Researcher: The target is the flagellar brake protein YcgR from Thauera aminoaromatica: MAELSTPSPASPAPLDGGRGDELEKFTLRGARQILQLLQDLITHRGLITAHTGGGHSFMTAVLKVDEERGRVVLDPSPDPQANRRALAAPRLTCVTQLDGIRIQFPLVGLGEGQDKGRPALFAPLPAEMLRLQRREFYRLQVPLAHELSCLLKAEDLARKPVEVSARVIDIGAGGVAVVVPTGAAEFVIGGTLPACRLALPDGEPIELDLEVRNLNRQTQRNGTEQLRVGLRFAALPRAADTRIQRYIFKTERALNAKARGGL

The starting nanobody, numbered sequentially along its chain, is: DVQLVESGGGLVQAGGSLRLSCAASGFTFSSYAMYWGRQAPGKGREWVSGITSFGSSTAYASSVKGRFTISRDNAKNTLYLQMNNLKPEDTALYYCAREWPSFDAYVAEFSQHWGQGTQVTVSS

This is the structural model for those sequences.
């Protein structure tokens, strides 16, 4: 039984380039490897978070690869503001997951146009793609039917305590990502949210302190904006860790059985 | 257009104090959490401190906690950093930002609204 917990790093990660050697072994730069990975994303209909900078992102998908012109075609947002931010950005940082493996790639030179008479976004093929095949980066995408939630104890704009019930969109060994309505509460990267409550299906909610690791104003596929909050578990007790790992394992097995024909 | 202009840097002896200011314009200042970062020569950018849009919560890097205090005045569209008990390792270009990239090393969200920075040099 793998009961050992990995110590959490205490220091903030460097902003620029401080992890170049660490990531190099996960970086694909071969044109054929990049094309194949993009095609795999199309085949699996991978949902992609495209970060436009300034704390904004939108949900998209790779619709096709135009190999002859060396371009990737993305689904535009129904929110015109999200599209304008994407077109104005010097680069898009695209993040997704394929078979539990985190995929990340930059797109530069984004333009708009038409694909088969429908609006689309176009960019040259990325020069590199990051394929982070490591266990500590795994995040289970929580099925909507589970309605997993985390009660956040934060403050509203008037500095008054507020409890926000936030939907958990992914969960891993070290934390969760949640979505809240924009403006429901105030968050700052590096801030601590004490005495939050994570509701798992199998028993009482887990009380835990959370640290805000990322904030992102995310435009959903339907065009609505939500705040995505990435939260790290602080000082997670062994019993709580075991319950979280059990949930992840059971859910992953159930999802894999459905994908493979009902096991 | 978003503008962030830092001031208040300079040369100071170890143990000394400085107060940095960041004048913001081109956006609704009170709608955004604000951040201080720094970059020492030859090193990457380091998160120093953050403050919520109305100042209800603050956060600090462990290297500066207890010595630095972040604050803001939304009526003046100004962000501040009070730096006490300065050390040579605090020598850096200090800048304010409206956004900060994820702390998780593998989610690269680049801020595009950084100030030019103000130099702080702490002599031994």
């Amino acid at each position: 039984m793998a009961e050992l917990s990995t110590p959490s790093p205490a220091s903030p990660a460097p902003l620029d380039g401080g992890r170049g050697d660490e990531l190099e072994k996960f970086t694909l730069r071969g044109a054929r490897q990049i094309l194949q990975l993009l095609q795999d994303l199309i085949t699996h209909r991978g949902l992609i978070t495209a970060h436009t900078g300034g704390g904004h992102s939108f949900m998209t998908a790779v619709l096709k690869v135009d190999e002859e012109r060396g371009r990737v075609v993305l689904d535009p947002s129904p929110d015109p503001q999200a599209n304008r931010r994407a077109l104005a950005a010097p680069r898009l940082t695209c993040v997704t997951q394929l078979d539990g493996i985190r995929i990340q790639f930059p797109l530069v030179g984004l333009g708009e146009g038409q694909d088969k008479g429908r609006p689309a976004l176009f960019a040259p093929l990325p020069a590199e793609m990051l394929r982070l095949q490591r266990r500590e980066f795994y995040r289970l995408q929580v099925p909507l039917a589970h309605e997993l939630s985390c009660l956040l104890k934060a403050e509203d704009l008037a500095r008054k305590p507020v409890e926000v019930s936030a939907r958990v969109i992914d969960i891993g060994a070290g934390g969760v990502a949640v979505v809240v309505p924009t403006g429901a509460a105030e968050f700052v990267i590096g801030g601590t949210l004490p005495a939050c409550r994570l509701a798992l299906p199998d028993g009482e909610p887990i009380e835990l302190d959370l640290e805000v690791r990322n904030l992102n104003r995310q435009t959903q596929r339907n065009g609505t904006e939500q705040l995505r909050v990435g939260l790290r578990f602080a000082a997670l007790p062994r019993a709580a860790d075991t319950r979280i790992q059990r949930y992840i394992f059971k859910t992953e097995r159930a999802l894999n059985a459905k994908a493979r024909g009902g096991l | 257009d978003v503008q962030l202009v830092e001031s208040g840097g300079g040369l100071v002896q170890a143990g000394g104090s400085l107060r940095l200011s960041c004048a913001a314009s081109g956006f609704t200042f009170s709608s955004y959490a604000m951040y201080w970062g720094r970059q020492a020569p030859g090193k990457g950018r380091e998160w120093v401190s953050g403050i919520t849009s109305f100042g209800s919560s603050t956060a600090y890097a462990s290297s500066v906690k207890g010595r630095f205090t972040i604050s803001r005045d939304n009526a003046k569209n100004t962000l501040y950093l009070q730096m006490n008990n300065l050390k040579p390792e605090d020598t850096a270009l200090y800048y304010c930002a409206r956004e900060w990239p994820s702390f998780d090393a593998y989610v690269a969200e680049f801020s595009q609204h950084w100030g030019q920075g103000t130099q702080v040099t702490v002599s031994s």

Modeller: Every structure and outcome here is computed, and none comes from measurement.

Researcher: What does Phe54→Tyr in the binder's CDR2 do?

Modeller: Predicted binding is essentially unchanged, so the starting design remains the parent sequence. Both rings lie against target Leu157. In a shifted pose, tyrosine rests on target Arg159 but loses the backbone hydrogen bond to it, which may be an even trade.

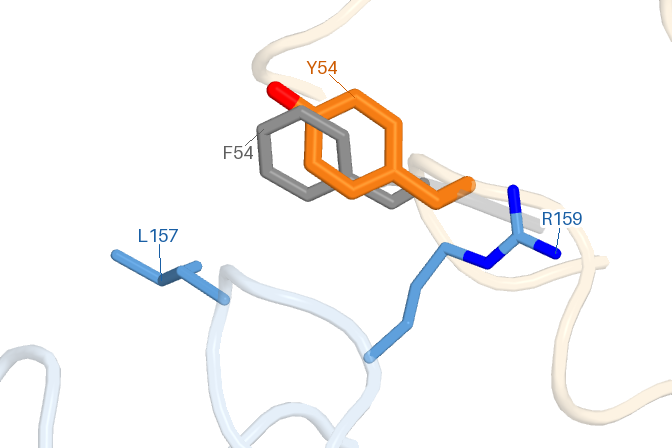
Phe54→Tyr, with the old side chain gray, the new one orange, and target Leu157 and Arg159 blue. Dashes in these pictures mark polar contacts in a single prediction; the description keeps to bonds found in a majority of the models.

Researcher: And Ala33→Trp in CDR1?

Modeller: Predicted affinity decreases sharply. Alanine only grazes target Phe187 and Val188, and with tryptophan the binder cannot be placed reliably. There is probably too little room for so large a ring.

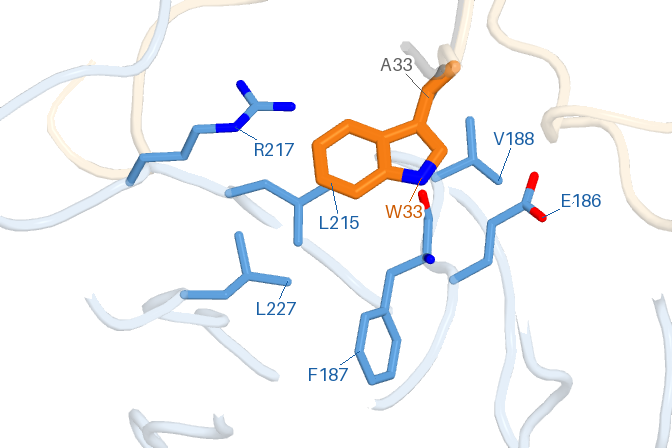
Ala33→Trp beside target Glu186, Phe187, Val188, Leu215, Arg217 and Leu227.

Researcher: How does Val107→Ile in CDR3 fare?

Modeller: It is a better predicted binder and becomes the parent sequence. Valine scarcely reaches target His51, Arg102 and Gln104. As the pose adjusts, isoleucine settles against target Gln104, Phe105, Pro106 and Leu130. Its extra carbon seems to fill out a largely hydrophobic patch.

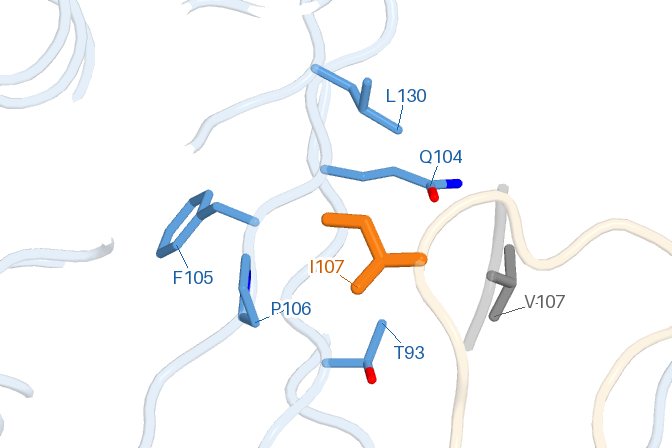
Val107→Ile, with the old binder overlaid on the new pose, near target Thr93, Gln104, Phe105, Pro106 and Leu130.

Researcher: What about Glu99→Asp, also in CDR3?

Modeller: Predicted binding is greatly reduced. Aspartate still touches target Gly54 and adds a hydrogen bond to its backbone, but the pose moves. Binder Asp104 loses its salt bridge to target Arg213, and binder Ser102 leaves target Asn214. The shorter side chain may pull the loop out of position.

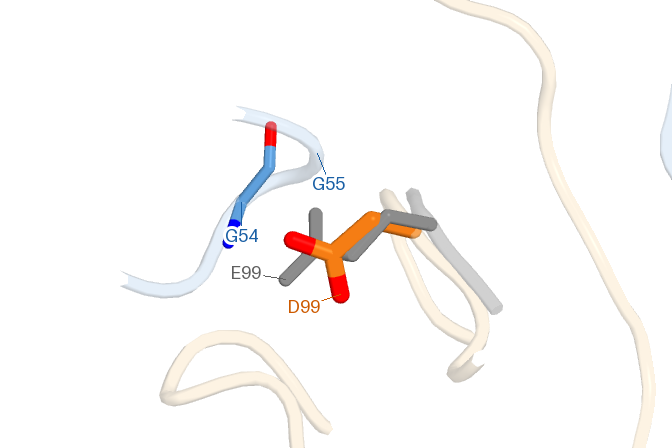
Glu99→Asp beside target Gly54 and Gly55.

Researcher: What happens with Ser56→Tyr in CDR2?

Modeller: This design is probably a poorer predicted binder. Like serine, tyrosine hydrogen-bonds to target Glu155 and lies against both it and Arg159, so the local contacts offer no explanation. Its bulk may cause the accompanying shift, which separates binder Phe54 from target Leu157.

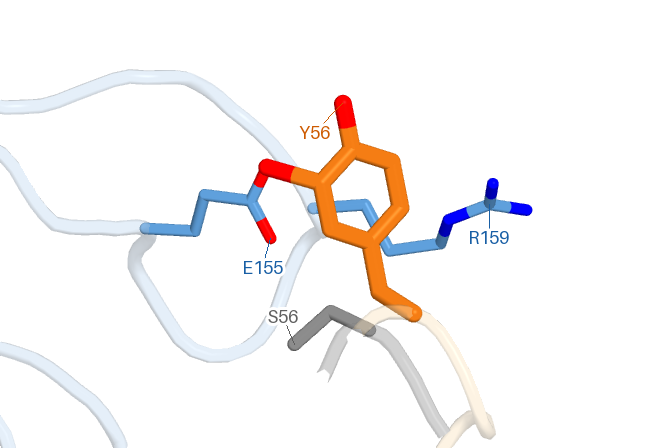
Ser56→Tyr beside target Glu155 and Arg159.

Researcher: And Ser56→Ala?

Modeller: Predicted affinity stays about level, and the parent sequence keeps serine. Alanine still meets target Arg159 but gives up the hydrogen bond to target Glu155. That bond looks dispensable, although new contacts from binder Gln39 in the shifted pose could compensate.

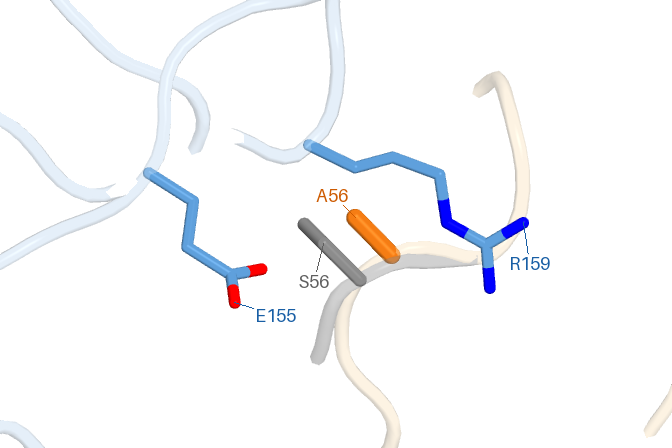
Ser56→Ala beside target Glu155 and Arg159.

Researcher: And Ser56→Gly?

Modeller: Predicted binding is improved, and glycine joins the parent sequence. It only brushes target Glu155 and Arg159, while framework Arg45 on the binder gains a backbone hydrogen bond to target Leu15 and a salt bridge to target Asp16. Since alanine brings no gain, glycine's backbone freedom or complete lack of a side chain may be what helps.

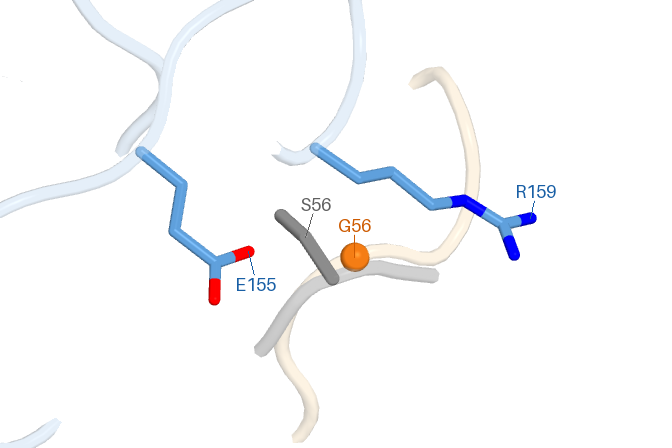
Ser56→Gly beside target Glu155 and Arg159.

Researcher: What comes of Phe103→Arg/Tyr106→Leu/Ser111→Asn in CDR3?

Modeller: Predicted affinity decreases. Binder Phe103 sits against target Pro12, Ile189, Gly190 and Arg213. Arginine keeps the backbone pairing with target Arg213 and forms a salt bridge to target Glu211, but loses the proline and glycine contacts and brings its positive charge close to Arg213. Binder Leu106 retains tyrosine's contacts with target Leu23, Leu132 and Phe137, and position 111 stays peripheral. Charge repulsion is plausible, but no single mutation can be blamed.

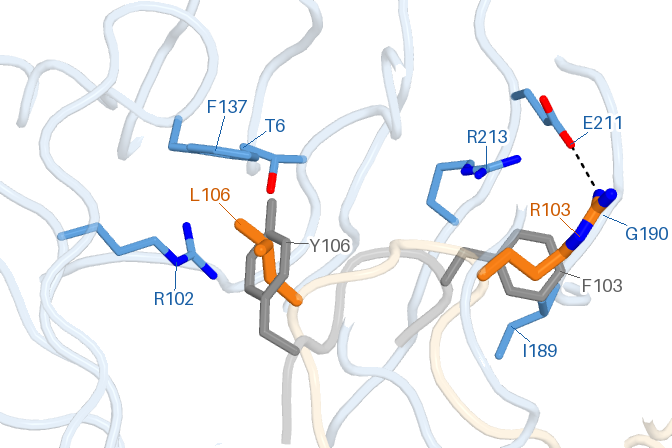
Phe103→Arg/Tyr106→Leu among target Arg102, Phe137, Ile189, Gly190, Glu211 and Arg213.

Researcher: How about Gly55→Asp/Phe103→Ala/Gln112→Trp, spanning CDR2 and CDR3?

Modeller: That is a much poorer predicted binder, with no dependable pose. In the parent sequence, Gly55 hardly meets target Arg159 and Gln112 has no lasting contact. Removing the ring that covers target Ile189 and Gly190 could be costly, though either other mutation might also distort its loop.

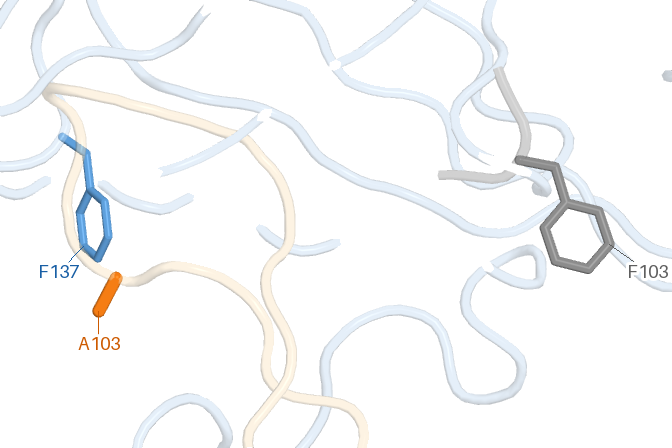
Phe103→Ala, with the old binder overlaid on the new pose, near target Phe137.

Researcher: What does Tyr35→Phe/Ile107→Asn/Ser111→Leu do?

Modeller: Predicted binding is strongly reduced, and the binder's placement becomes uncertain. In CDR1, phenylalanine lacks the hydroxyl that bonds to the backbone of target Ile189. Asparagine puts a polar amide where isoleucine meets the hydrophobic patch, while Ser111 has little contact to lose. The first two are plausible causes, but the effects cannot be separated.

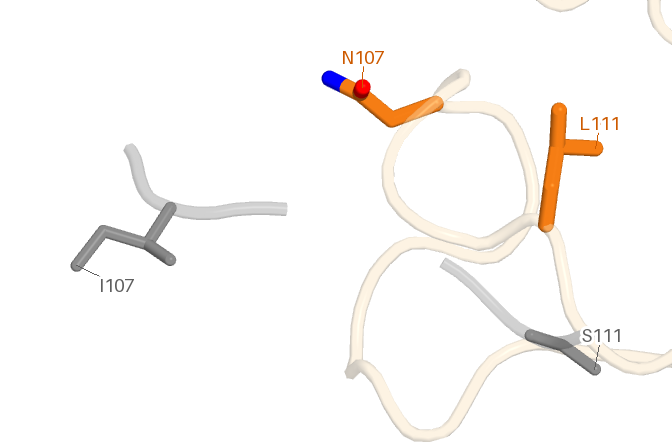
Ile107→Asn/Ser111→Leu, with the old binder overlaid on the new pose.

Researcher: And Phe54→Ser/Phe110→Tyr/Ser111→Met?

Modeller: Predicted affinity increases, and all three enter the parent sequence. Binder Ser54 exchanges the ring's contact with target Leu157 for backbone hydrogen bonds to target Arg159 and Glu186, plus a side-chain bond to Glu186. Nearby, binder Ser57 gains a hydrogen bond to target Glu155. Binder Tyr110 rests on target Pro90, whereas phenylalanine only skims target Arg91, and binder Met111 has no consistent partner. Both the polar network and the ring contact may contribute.

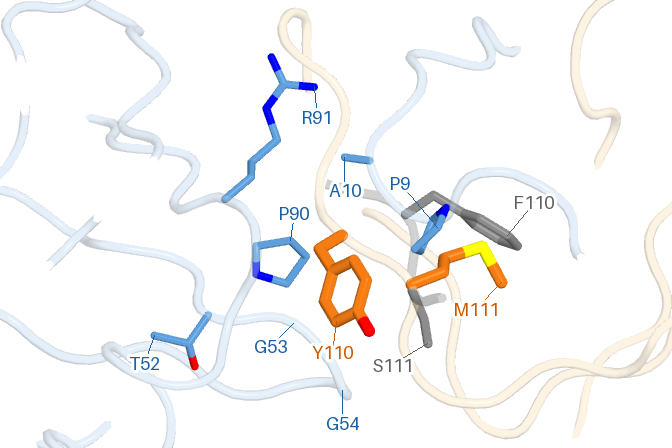
Phe110→Tyr/Ser111→Met near target Pro9, Ala10, Gly54, Pro90 and Arg91.

Researcher: What follows from Ser54→Glu?

Modeller: Predicted affinity decreases steeply, and no trustworthy pose emerges. The hydroxyl that bonds to target Glu186 gives way to a negative charge, which Glu186 would likely repel. Size alone is a weaker explanation, because phenylalanine and tyrosine both fit here in earlier designs.

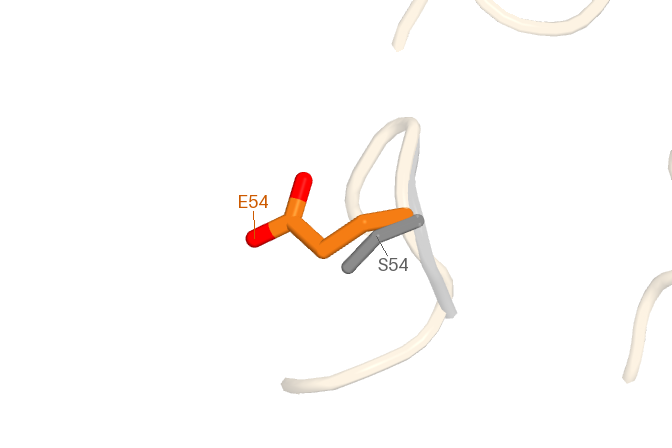
Ser54→Glu, with the old binder overlaid on the new pose.

Researcher: How does Ala105→Gly in CDR3 fare?

Modeller: It is a far poorer predicted binder and adopts a different pose. Alanine only grazes target Gln104, as glycine does target Arg213, so direct contacts do not explain the drop. Glycine may loosen the loop that positions binder Phe103, Tyr106 and Ile107.

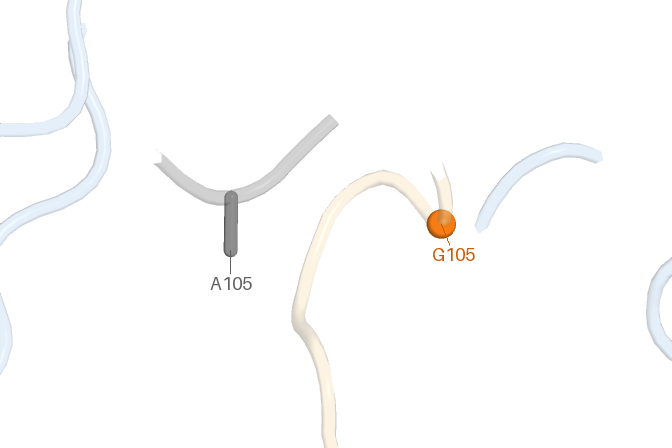
Ala105→Gly, with the old binder overlaid on the new pose.

Researcher: What about Ile107→Gln?

Modeller: Predicted binding is reduced. Isoleucine nestles against target Thr93, Gln104, Phe105, Pro106 and Leu130. In a shifted pose, glutamine touches target Pro14 instead, and its backbone hydrogen-bonds to target Thr93 and Gln104. Those bonds apparently do not repay the lost hydrophobic fit.

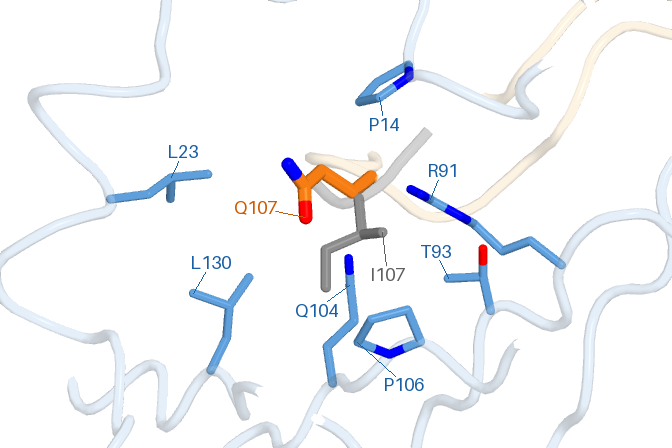
Ile107→Gln among target Pro14, Thr93, Gln104, Pro106 and Leu130.

Researcher: Which design is best overall?

Modeller: The one carrying Phe54→Ser/Ser56→Gly/Val107→Ile/Phe110→Tyr/Ser111→Met. It is a far better predicted binder than the start and has a confidently modelled interface. Its sequence is: DVQLVESGGGLVQAGGSLRLSCAASGFTFSSYAMYWGRQAPGKGREWVSGITSSGGSTAYASSVKGRFTISRDNAKNTLYLQMNNLKPEDTALYYCAREWPSFDAYIAEYMQHWGQGTQVTVSS

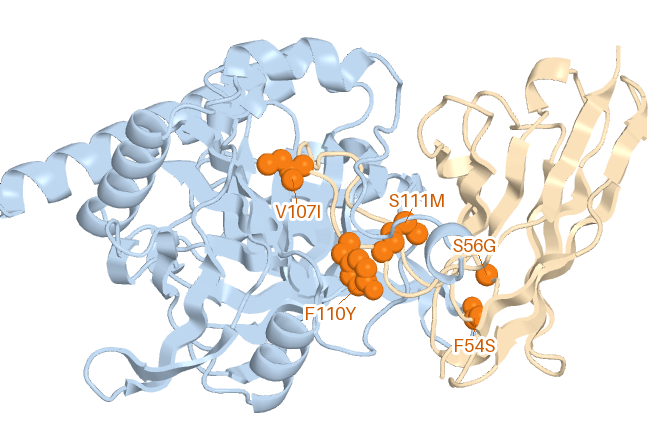
The whole final complex, with the target pale blue, the binder pale orange and the side chains that differ from the start as orange spheres.

Researcher: What does this target want from a binder?

Modeller: The predictions favor a CDR3 that presents hydrophobic side chains, most clearly isoleucine at 107 against target Phe105, Pro106 and Leu130. Binder Phe103 covers target Ile189 and Gly190, and binder Tyr106 meets target Leu23, Leu132 and Phe137, though neither is varied alone. Polar support appears to come from binder Asp104 pairing with target Arg213 and binder Tyr35 bonding to the backbone of target Ile189. In CDR2 they favor glycine at 56 and, as part of a set with Tyr110 and Met111, serine at 54 facing target Glu186.

They disfavor great bulk at binder position 33 and probably 56, a negative charge at 54, and a polar side chain at 107. They also favor keeping binder Glu99 and Ala105, where removing a single carbon greatly reduces predicted binding even though neither has much direct contact with the target.